The surface this binder covers is built mostly from helices, with a few loop residues at their ends. Greasy valine, leucine and alanine side chains lie among acids, and two neighbouring arginines add positive charge at one edge. It belongs to succinate dehydrogenase assembly factor 2 from Alloalcanivorax, and the binder is an antibody Fv, a VH domain paired with a VL domain. Every structure and every binding outcome described here is a computed estimate; none has been tested at the bench.

Target sequence: MTPPESLDIAEQKRRFHWQCRRGASEVEVVLNAYLERFFEVDDEQRRARFARLLECEDVDLLEWFTRRSEPEDPELRAFVAELLDRVAQKG
Starting VH and VL sequences: VH: EVQLQQSGPELVKPGASVKMSCKASGYTFTDYAMHWNKQSHGKSLEWIGYIMTDLDLTGYNHKFKGKATLTVDKSSSTAYMDVRTLTSEDSAVYYCGREAPYGESYWGQGTTLTVSS VL: DVLMTQTPLSLPVSLGDQASISCRSSQTVLYKPGNNFLEWYLQKPGQSPKLLIYKGSNRASGVPDRFSGSGSGTDFTLKISRVEAEDLGVYYCFQSLHLPWTFGGGTKLEIK

Predicted starting complex, target first:
Amino acid sequence: MTPPESLDIAEQKRRFHWQCRRGASEVEVVLNAYLERFFEVDDEQRRARFARLLECEDVDLLEWFTRRSEPEDPELRAFVAELLDRVAQKG
Amino acid sequence: EVQLQQSGPELVKPGASVKMSCKASGYTFTDYAMHWNKQSHGKSLEWIGYIMTDLDLTGYNHKFKGKATLTVDKSSSTAYMDVRTLTSEDSAVYYCGREAPYGESYWGQGTTLTVSS
Amino acid sequence: DVLMTQTPLSLPVSLGDQASISCRSSQTVLYKPGNNFLEWYLQKPGQSPKLLIYKGSNRASGVPDRFSGSGSGTDFTLKISRVEAEDLGVYYCFQSLHLPWTFGGGTKLEIK
Repeated sequence: MTPPESLDIAEQKRRFHWQCRRGASEVEVVLNAYLERFFEVDDEQRRARFARLLECEDVDLLEWFTRRSEPEDPELRAFVAELLDRVAQKG
Repeated sequence: EVQLQQSGPELVKPGASVKMSCKASGYTFTDYAMHWNKQSHGKSLEWIGYIMTDLDLTGYNHKFKGKATLTVDKSSSTAYMDVRTLTSEDSAVYYCGREAPYGESYWGQGTTLTVSS
Repeated sequence: DVLMTQTPLSLPVSLGDQASISCRSSQTVLYKPGNNFLEWYLQKPGQSPKLLIYKGSNRASGVPDRFSGSGSGTDFTLKISRVEAEDLGVYYCFQSLHLPWTFGGGTKLEIK
């Protein structure tokens, strides 16, 4: 029986909240929007992709979020495209 | 084809504000950020900032924070720049521009702003 | 802010000559191996700037192969192998690694 995800998720969310702090405030807004709106309801696979995204440098994140470039990894590319679409939707 | 059509020239008095526009066509407006640049007569370019057109999120050059405000109207595929508290130092040509992966770059034709007392 | 220094400020040439323009940044614009956040633009009289080179050495779409960019880190060069009349104008380098992003002061290419 897997332990309640809410306890592990709450600790993960707190740790990732610190990792969402970035040099570019607009990058922070996108990352925090995911963390606040989707992190707890997404599956483990999507949360793992978000964790990978948090390991990327601010230069890459800004490039991707403004669509000046794309991630080379197809899985991360798809996740970023989905992230931007989801964050743009209200509610 | 991608086109960025900027609003016409502006002649304004010091202390006023001006709002100029950049209408995009030929692509999905919300897929790319819009950048703005300033070029004073006979001088180099200065990057003002960008706006993430889908998210309404902005990044500014610190030199223009409080002076320029970037906004968008998604329904008309139009980006706007408001320049406030005008002085003669704000007289310039202002360009909007869109970039994309692999060296795609498109610029509007420029909007000339003249601040004259 | 990263200072982008271009030399020379003015470059008179004859048609058919090779031209070489230098750009030096006060901080490296190299991010990861081979990834230089350095662009070159040409602004012809009365026109908006047009992208020539991105990432230090890649020609933008439609740019003739007589244009080449080279260099890495802090020192970059734009070369025109055989100058044509349509190449006249002001050349700018631009860095997009460090906020705020900054342009060089320009190099005016003119015919003798």

Residues are numbered sequentially along each chain. In the starting design, Tyr50 of VH hydrogen bonds to the target's Glu26 and packs against Glu26, Leu62 and Thr66. VH Leu55 and Leu57 cover Val87, Ala88 and Val29 of the target. On the VL side, Tyr31 and Phe37 sit over the target's Val59 and its neighbours, while Lys32 pairs with Asp60 and Glu39 with Arg68. VH Glu99 forms a second salt bridge to Arg68.

The first variant carries two substitutions in CDR-H3 of VH: tryptophan in place of Glu99 and proline in place of Tyr102. Predicted affinity rises, and both changes are carried into the new parent. Glu99 had packed on the target's Arg68 and paired with its charge; Trp99 makes only slight contact there. Pro102 now packs on Arg68, where Tyr102 had no steady partner. Contacts from VH Pro101 and VL Ser96 are lost, so the contact list does not explain the gain. One inference is that Arg68 can spare an acid because VL Glu39 still pairs with it.

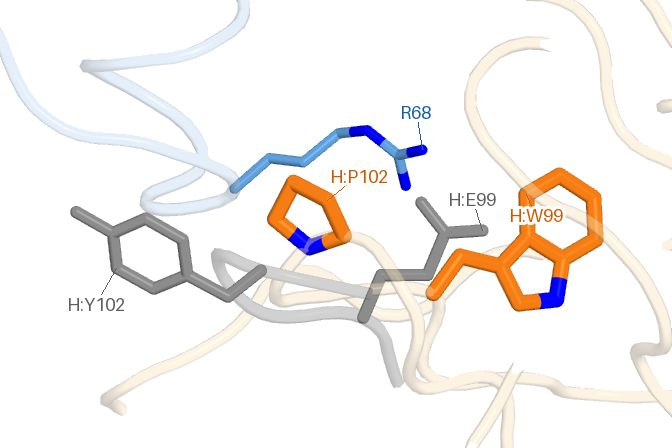
VH Trp99 and Pro102 (orange) in place of Glu99 and Tyr102 (gray), near the target's Arg68 (blue). Throughout, dashed lines are the polar contacts of just the one model drawn; the text counts only contacts that most of the models share.

Next come aspartate in place of Tyr32 and tyrosine in place of Ala100, both in VH. The modelled interaction gets weaker, and the parent stands. Tyr32 grazed the target's Thr66 and Arg67; Asp32 grazes only Arg67. Ala100 lay lightly against Arg68, whereas Tyr100 finds no steady contact. VL Ser96 regains its hydrogen bond to Arg68, but VH Asp31 loses its salt bridge with Arg67. That lost charge pair may contribute to the fall, though the two substitutions cannot be separated.

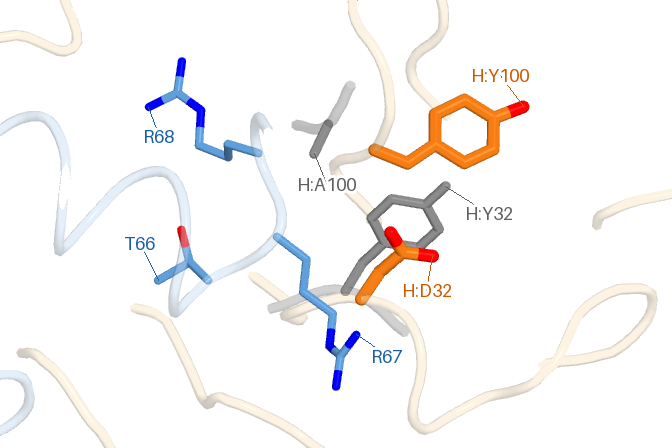
VH Asp32 and Tyr100 in place of Tyr32 and Ala100, with the target's Thr66, Arg67 and Arg68.

Another variant changes two adjacent CDR-H2 residues of VH, with serine in place of Asp54 and aspartate in place of Leu55. It is expected to be a much weaker binder, and neither change is kept. In the parent, Asp54 pairs with the target's Arg67, and Leu55 packs on Val87 and Ala88. The variant's model does not place the binder reliably, so its new contacts cannot be read. A likely contributor is the charge that Asp55 brings to a greasy patch.

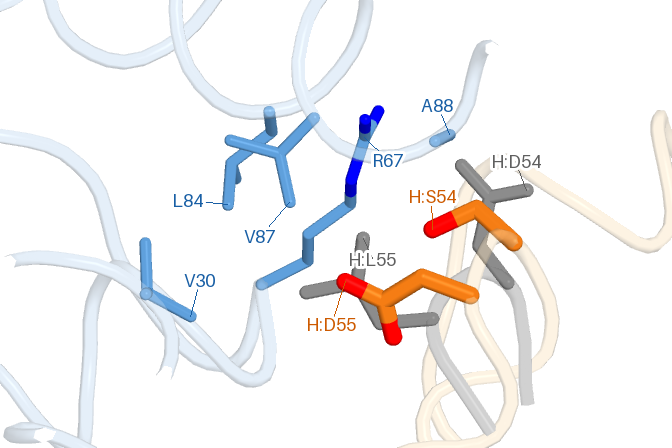
VH Ser54 and Asp55 in place of Asp54 and Leu55, with the target's Val30, Arg67, Leu84, Val87 and Ala88.

Three VH substitutions are then made together: phenylalanine in place of Thr30, isoleucine in place of Tyr32 and glycine in place of Tyr50. Predicted affinity falls steeply, and the parent is retained. Thr30 and Tyr32 touch the target only lightly, but Tyr50 hydrogen bonds to Glu26 and packs on Glu26, Leu62 and Thr66. Glycine has no side chain with which to do any of this, which probably matters, although the trio was not split. Here too the binder's placement is uncertain.

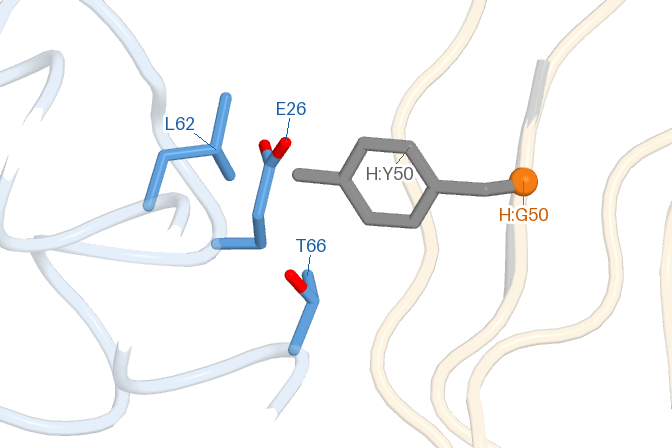
VH Gly50 in place of Tyr50, laid onto the earlier design's pose, with the target's Glu26, Leu62 and Thr66.

In CDR-L3 of VL, lysine takes the place of Leu99. This single substitution is expected to give a stronger binder, and it joins the parent. Leu99 brushed the target's Ala24 and Leu62; Lys99 forms a salt bridge with Glu26. The new pairing of opposite charges is a reasonable explanation. It comes even as VH Asp31 loses its salt bridge with Arg67 and VH Ala33 its packing on Thr66, so neither of those contacts looks indispensable.

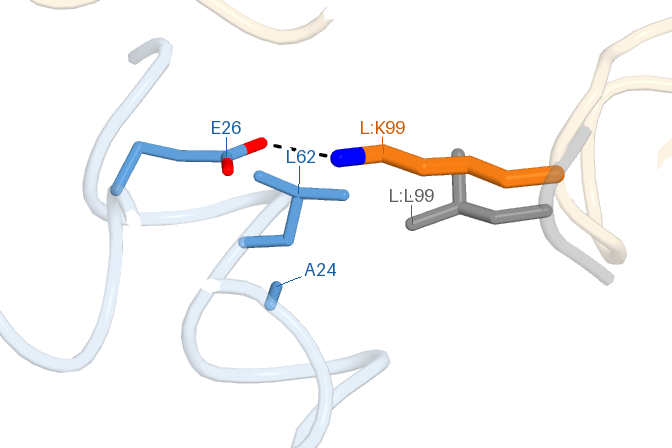
VL Lys99 in place of Leu99, with the target's Ala24, Glu26 and Leu62.

The following variant combines lysine in place of Asp54 and glycine in place of Ala100, both in VH, with leucine in place of Ser96 in VL. The modelled interaction gets stronger, and all three changes enter the parent. Asp54 had paired with the target's Arg67. Lys54 lies near that like charge, yet it forms a salt bridge with Asp85 and packs on Leu84, Asp85 and Ala88. Gly100 keeps the backbone hydrogen bond to Arg68, and Leu96 touches Arg68 as lightly as Ser96 did. VH Asp31 recovers its salt bridge with Arg67. The new contacts of Lys54 are the most visible change, but the gain belongs to the set.

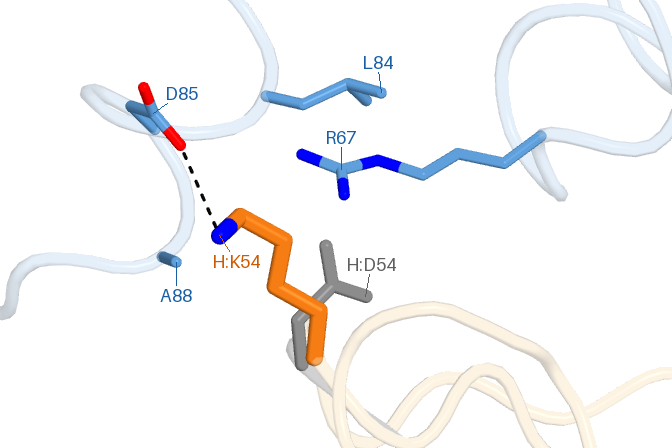
VH Lys54 in place of Asp54, with the target's Arg67, Leu84, Asp85 and Ala88.

Two more VH substitutions are paired: threonine in place of Ala33 and isoleucine in place of Leu55. Predicted affinity is essentially unchanged, and the parent stays as it was. Thr33 uses its side chain to hydrogen bond to the backbone of the target's Thr66 and packs there too. Ile55 covers Leu84, Val87 and Ala88 just as Leu55 did, as might be expected of a side chain equal in size and greasiness. Against these, VH Asp31 loses its salt bridge with Arg67.

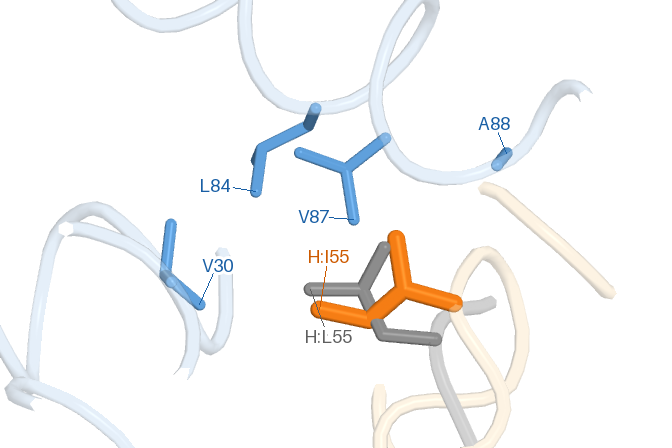
VH Ile55 in place of Leu55, with the target's Val30, Leu84, Val87 and Ala88.

At the tip of CDR-H3, aspartate replaces Pro102 of VH. The modelled interaction is neither clearly stronger nor clearly weaker, so the substitution is not adopted. Pro102 packs on the target's Arg68; Asp102 has no steady contact. The backbone hydrogen bond from VH Gly100 to Arg68 also goes, while VH Ala33 gains packing and a backbone hydrogen bond at Thr66. Gains and losses may roughly cancel.

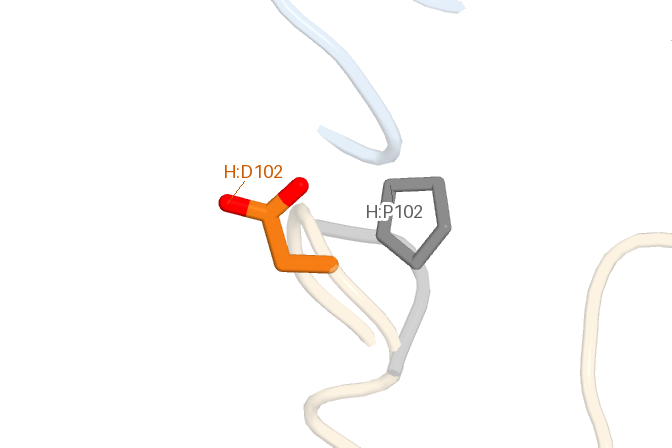
VH Asp102 in place of Pro102, with the old binder laid onto the new pose and no target residue near enough to be drawn.

In CDR-H2 of VH, phenylalanine is put in place of Leu57. It is expected to be a weaker binder, and Leu57 remains. Leu57 packs on the target's Val29, while Phe57 reaches Val29, Val30 and Val87. More greasy contact therefore accompanies a poorer prediction, and the contacts do not explain why. The larger ring may fit less comfortably, but that is only a guess.

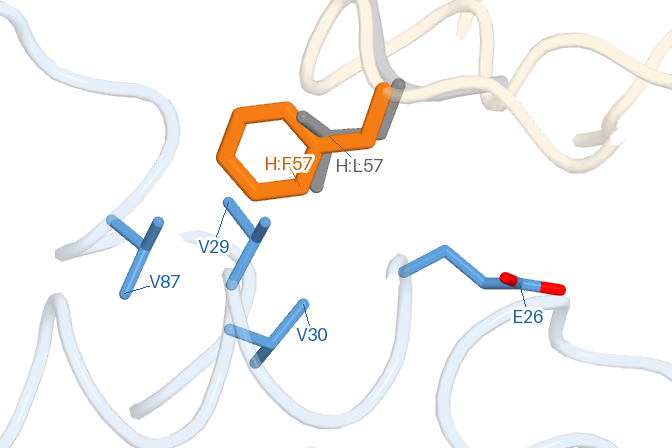
VH Phe57 in place of Leu57, with the target's Glu26, Val29, Val30 and Val87.

A further variant has aspartate in place of Ser105 in VH and asparagine in place of Ser57 in VL. Predicted affinity barely moves, and the parent is kept. None of these side chains, old or new, makes steady contact with the target, which fits the flat result. Small packing gains by VH Tyr32 on Arg67 and VH Ala33 on Thr66 bring no visible benefit.

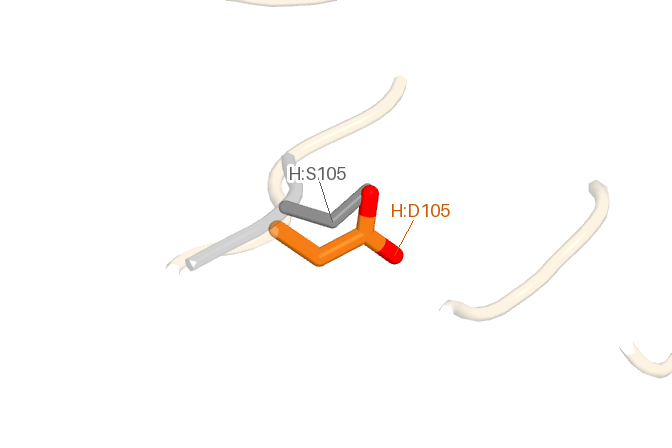
VH Asp105 in place of Ser105, with no target residue near enough to be drawn.

Alanine in place of Thr58, in CDR-H2 of VH, comes next. The prediction is again level with the parent, which does not change. Thr58 only grazes the target's Glu26, and so does Ala58. Trimming a side chain that does so little would be expected to cost little. Elsewhere VH Trp99 gains a hydrogen bond to Thr66, without a clear change in predicted binding.

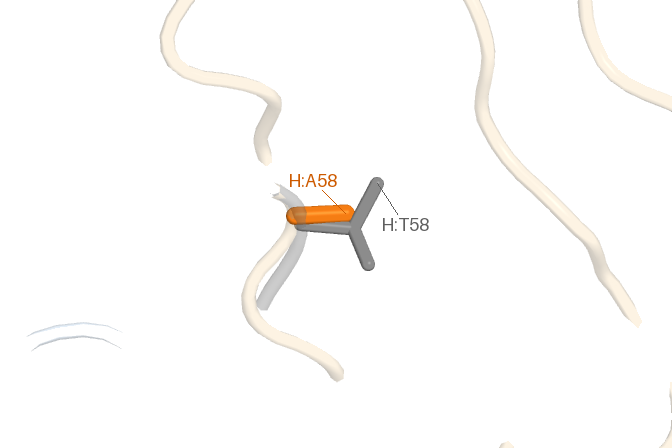
VH Ala58 in place of Thr58, with no target residue near enough to be drawn.

Threonine in place of Ala33 of VH is now tried by itself. The modelled interaction holds steady, and Ala33 stays. As before, Thr33 packs on the target's Thr66 and its side chain hydrogen bonds to the backbone there. VH Lys54 loses its packing on Asp85, which may offset the addition. Alone or beside Ile55, Thr33 is tolerated without a clear benefit.

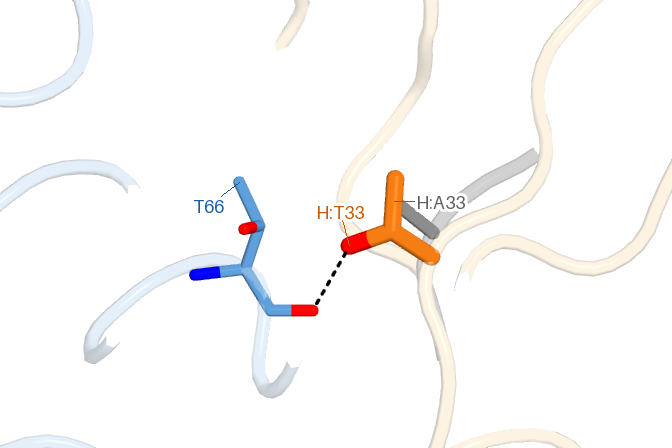
VH Thr33 in place of Ala33, with the target's Thr66.

Two CDR-H3 positions of VH then change at once, with glutamine in place of Gly100 and tryptophan in place of Pro102. Predicted affinity drops by a large margin, and both are set aside. Gln100 hydrogen bonds to the target's Glu26, and Trp102 packs on Ala24, Asp58, Val59 and Leu62. These contacts belong to a different pose, however, so they are not simple additions to the parent's interface. The bulk of the two new side chains may be what the original pose cannot accommodate.

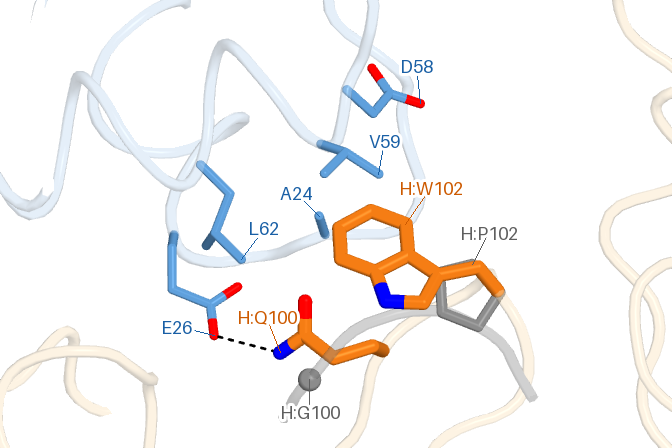
VH Gln100 and Trp102 in place of Gly100 and Pro102, with the old binder laid onto the new pose and the target's Ala24, Glu26, Asp58, Val59 and Leu62.

The next variant joins aspartate in place of Lys54 and tyrosine in place of Pro102, in VH, with leucine in place of Trp101 in VL. It is expected to be a far weaker binder, and the parent is unchanged. Lys54 gives up its salt bridge with the target's Asp85, and Asp54 packs only on Ala88. Tyr102 grazes Glu70 instead of packing on Arg68, and Leu101 loses the slight touch Trp101 had on Leu62. Replacing a lysine with an acid beside Asp85 is a plausible part of the cause, but the three effects are not separated.

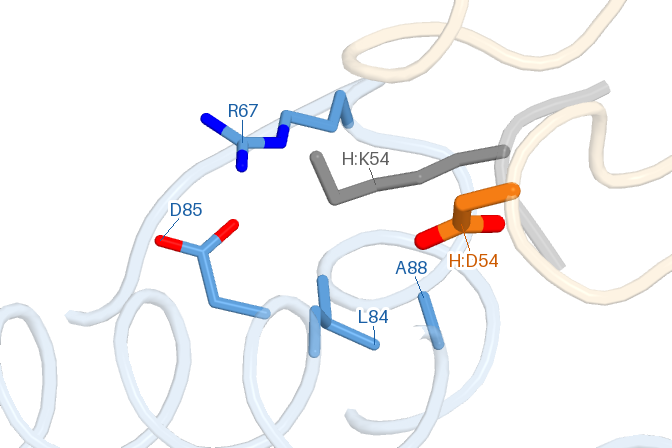
VH Asp54 in place of Lys54, with the target's Arg67, Leu84, Asp85 and Ala88.

Aspartate in place of Tyr50 and methionine in place of Leu57, in VH, are combined with threonine in place of Ser96's successor, Leu96, in VL. The modelled interaction becomes much weaker, and none of the three is retained. Asp50 loses the hydrogen bond and packing of Tyr50 and sits near the like charge of the target's Glu26. Met57 still packs on Val29, and Thr96 even gains a hydrogen bond to Arg68. Repulsion between the two acids is the likeliest contributor, though not an isolated one.

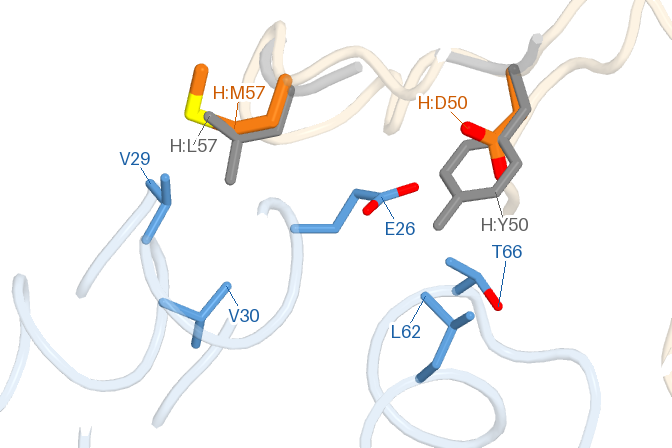
VH Asp50 and Met57 in place of Tyr50 and Leu57, with the target's Glu26, Val29, Val30, Leu62 and Thr66.

One more variant trims three greasy or aromatic side chains: alanine in place of Leu57 in VH, and leucine in place of both Tyr31 and Phe37 in VL. Predicted affinity falls sharply, and the parent keeps all three originals. Tyr31 hydrogen bonds to the target's Asp60 and packs on Glu57, Val59 and Asp60; Leu31 packs on Val59 alone. Leu37 only skims Val59 and Glu63, where Phe37 packs. Ala57 still reaches Val29. Losing the aromatic surface and a polar contact in VL probably hurts, but the share of each substitution is unknown.

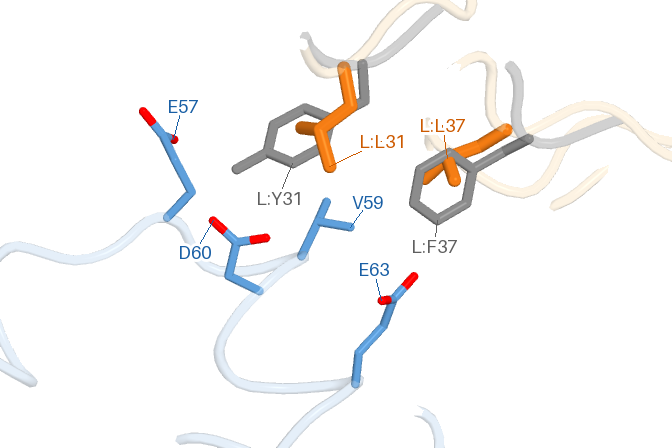
VL Leu31 and Leu37 in place of Tyr31 and Phe37, with the target's Glu57, Val59, Asp60 and Glu63.

The best design is thus the parent that has stood since Lys54, Gly100 and VL Leu96 came in, together with Trp99, Pro102 and VL Lys99 from earlier. It is predicted to bind far more strongly than the starting design, and its modelled interface is confident.

Best design, VH and VL sequences: VH: EVQLQQSGPELVKPGASVKMSCKASGYTFTDYAMHWNKQSHGKSLEWIGYIMTKLDLTGYNHKFKGKATLTVDKSSSTAYMDVRTLTSEDSAVYYCGRWGPPGESYWGQGTTLTVSS VL: DVLMTQTPLSLPVSLGDQASISCRSSQTVLYKPGNNFLEWYLQKPGQSPKLLIYKGSNRASGVPDRFSGSGSGTDFTLKISRVEAEDLGVYYCFQLLHKPWTFGGGTKLEIK

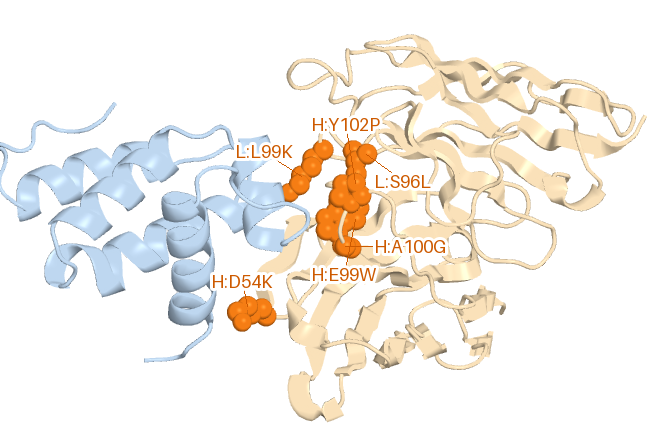
The whole complex, target in pale blue and binder in pale orange, with side chains that differ from the start shown as orange spheres.

What this target wants, according to the predictions, is a binder that matches its charges around a greasy core. At VH 50, tyrosine serves Glu26, Leu62 and Thr66 together; glycine and aspartate there both appear in much weaker variants, though never alone. VH 55 favors a medium-sized greasy side chain, with leucine and isoleucine looking interchangeable, and a charge there is best avoided. VH 57 favors leucine: phenylalanine alone is worse despite touching more, while methionine and alanine were tried only in losing combinations.

Charge placement matters as much. Lysine at VL 99, tested alone, answers Glu26, and lysine at VH 54 answers Asp85, though its support comes from combinations. VL Lys32 and Glu39 pair with Asp60 and Arg68 throughout and were never varied. In VL, Tyr31 and Phe37 supply aromatic cover around Val59, and thinning both at once is a poor bet.

CDR-H3 seems to prefer a small residue at VH 100, since tyrosine and glutamine both occur in weaker pairs. VH 102 accepts proline or aspartate about equally, whereas tryptophan and tyrosine there occur only in losing combinations. Positions such as VH 33 and 58 tolerate the changes tried without a clear gain. The broader lesson is that an added contact is not an added benefit: the predictions favor keeping the anchors and matching charge to charge, rather than simply adding bulk.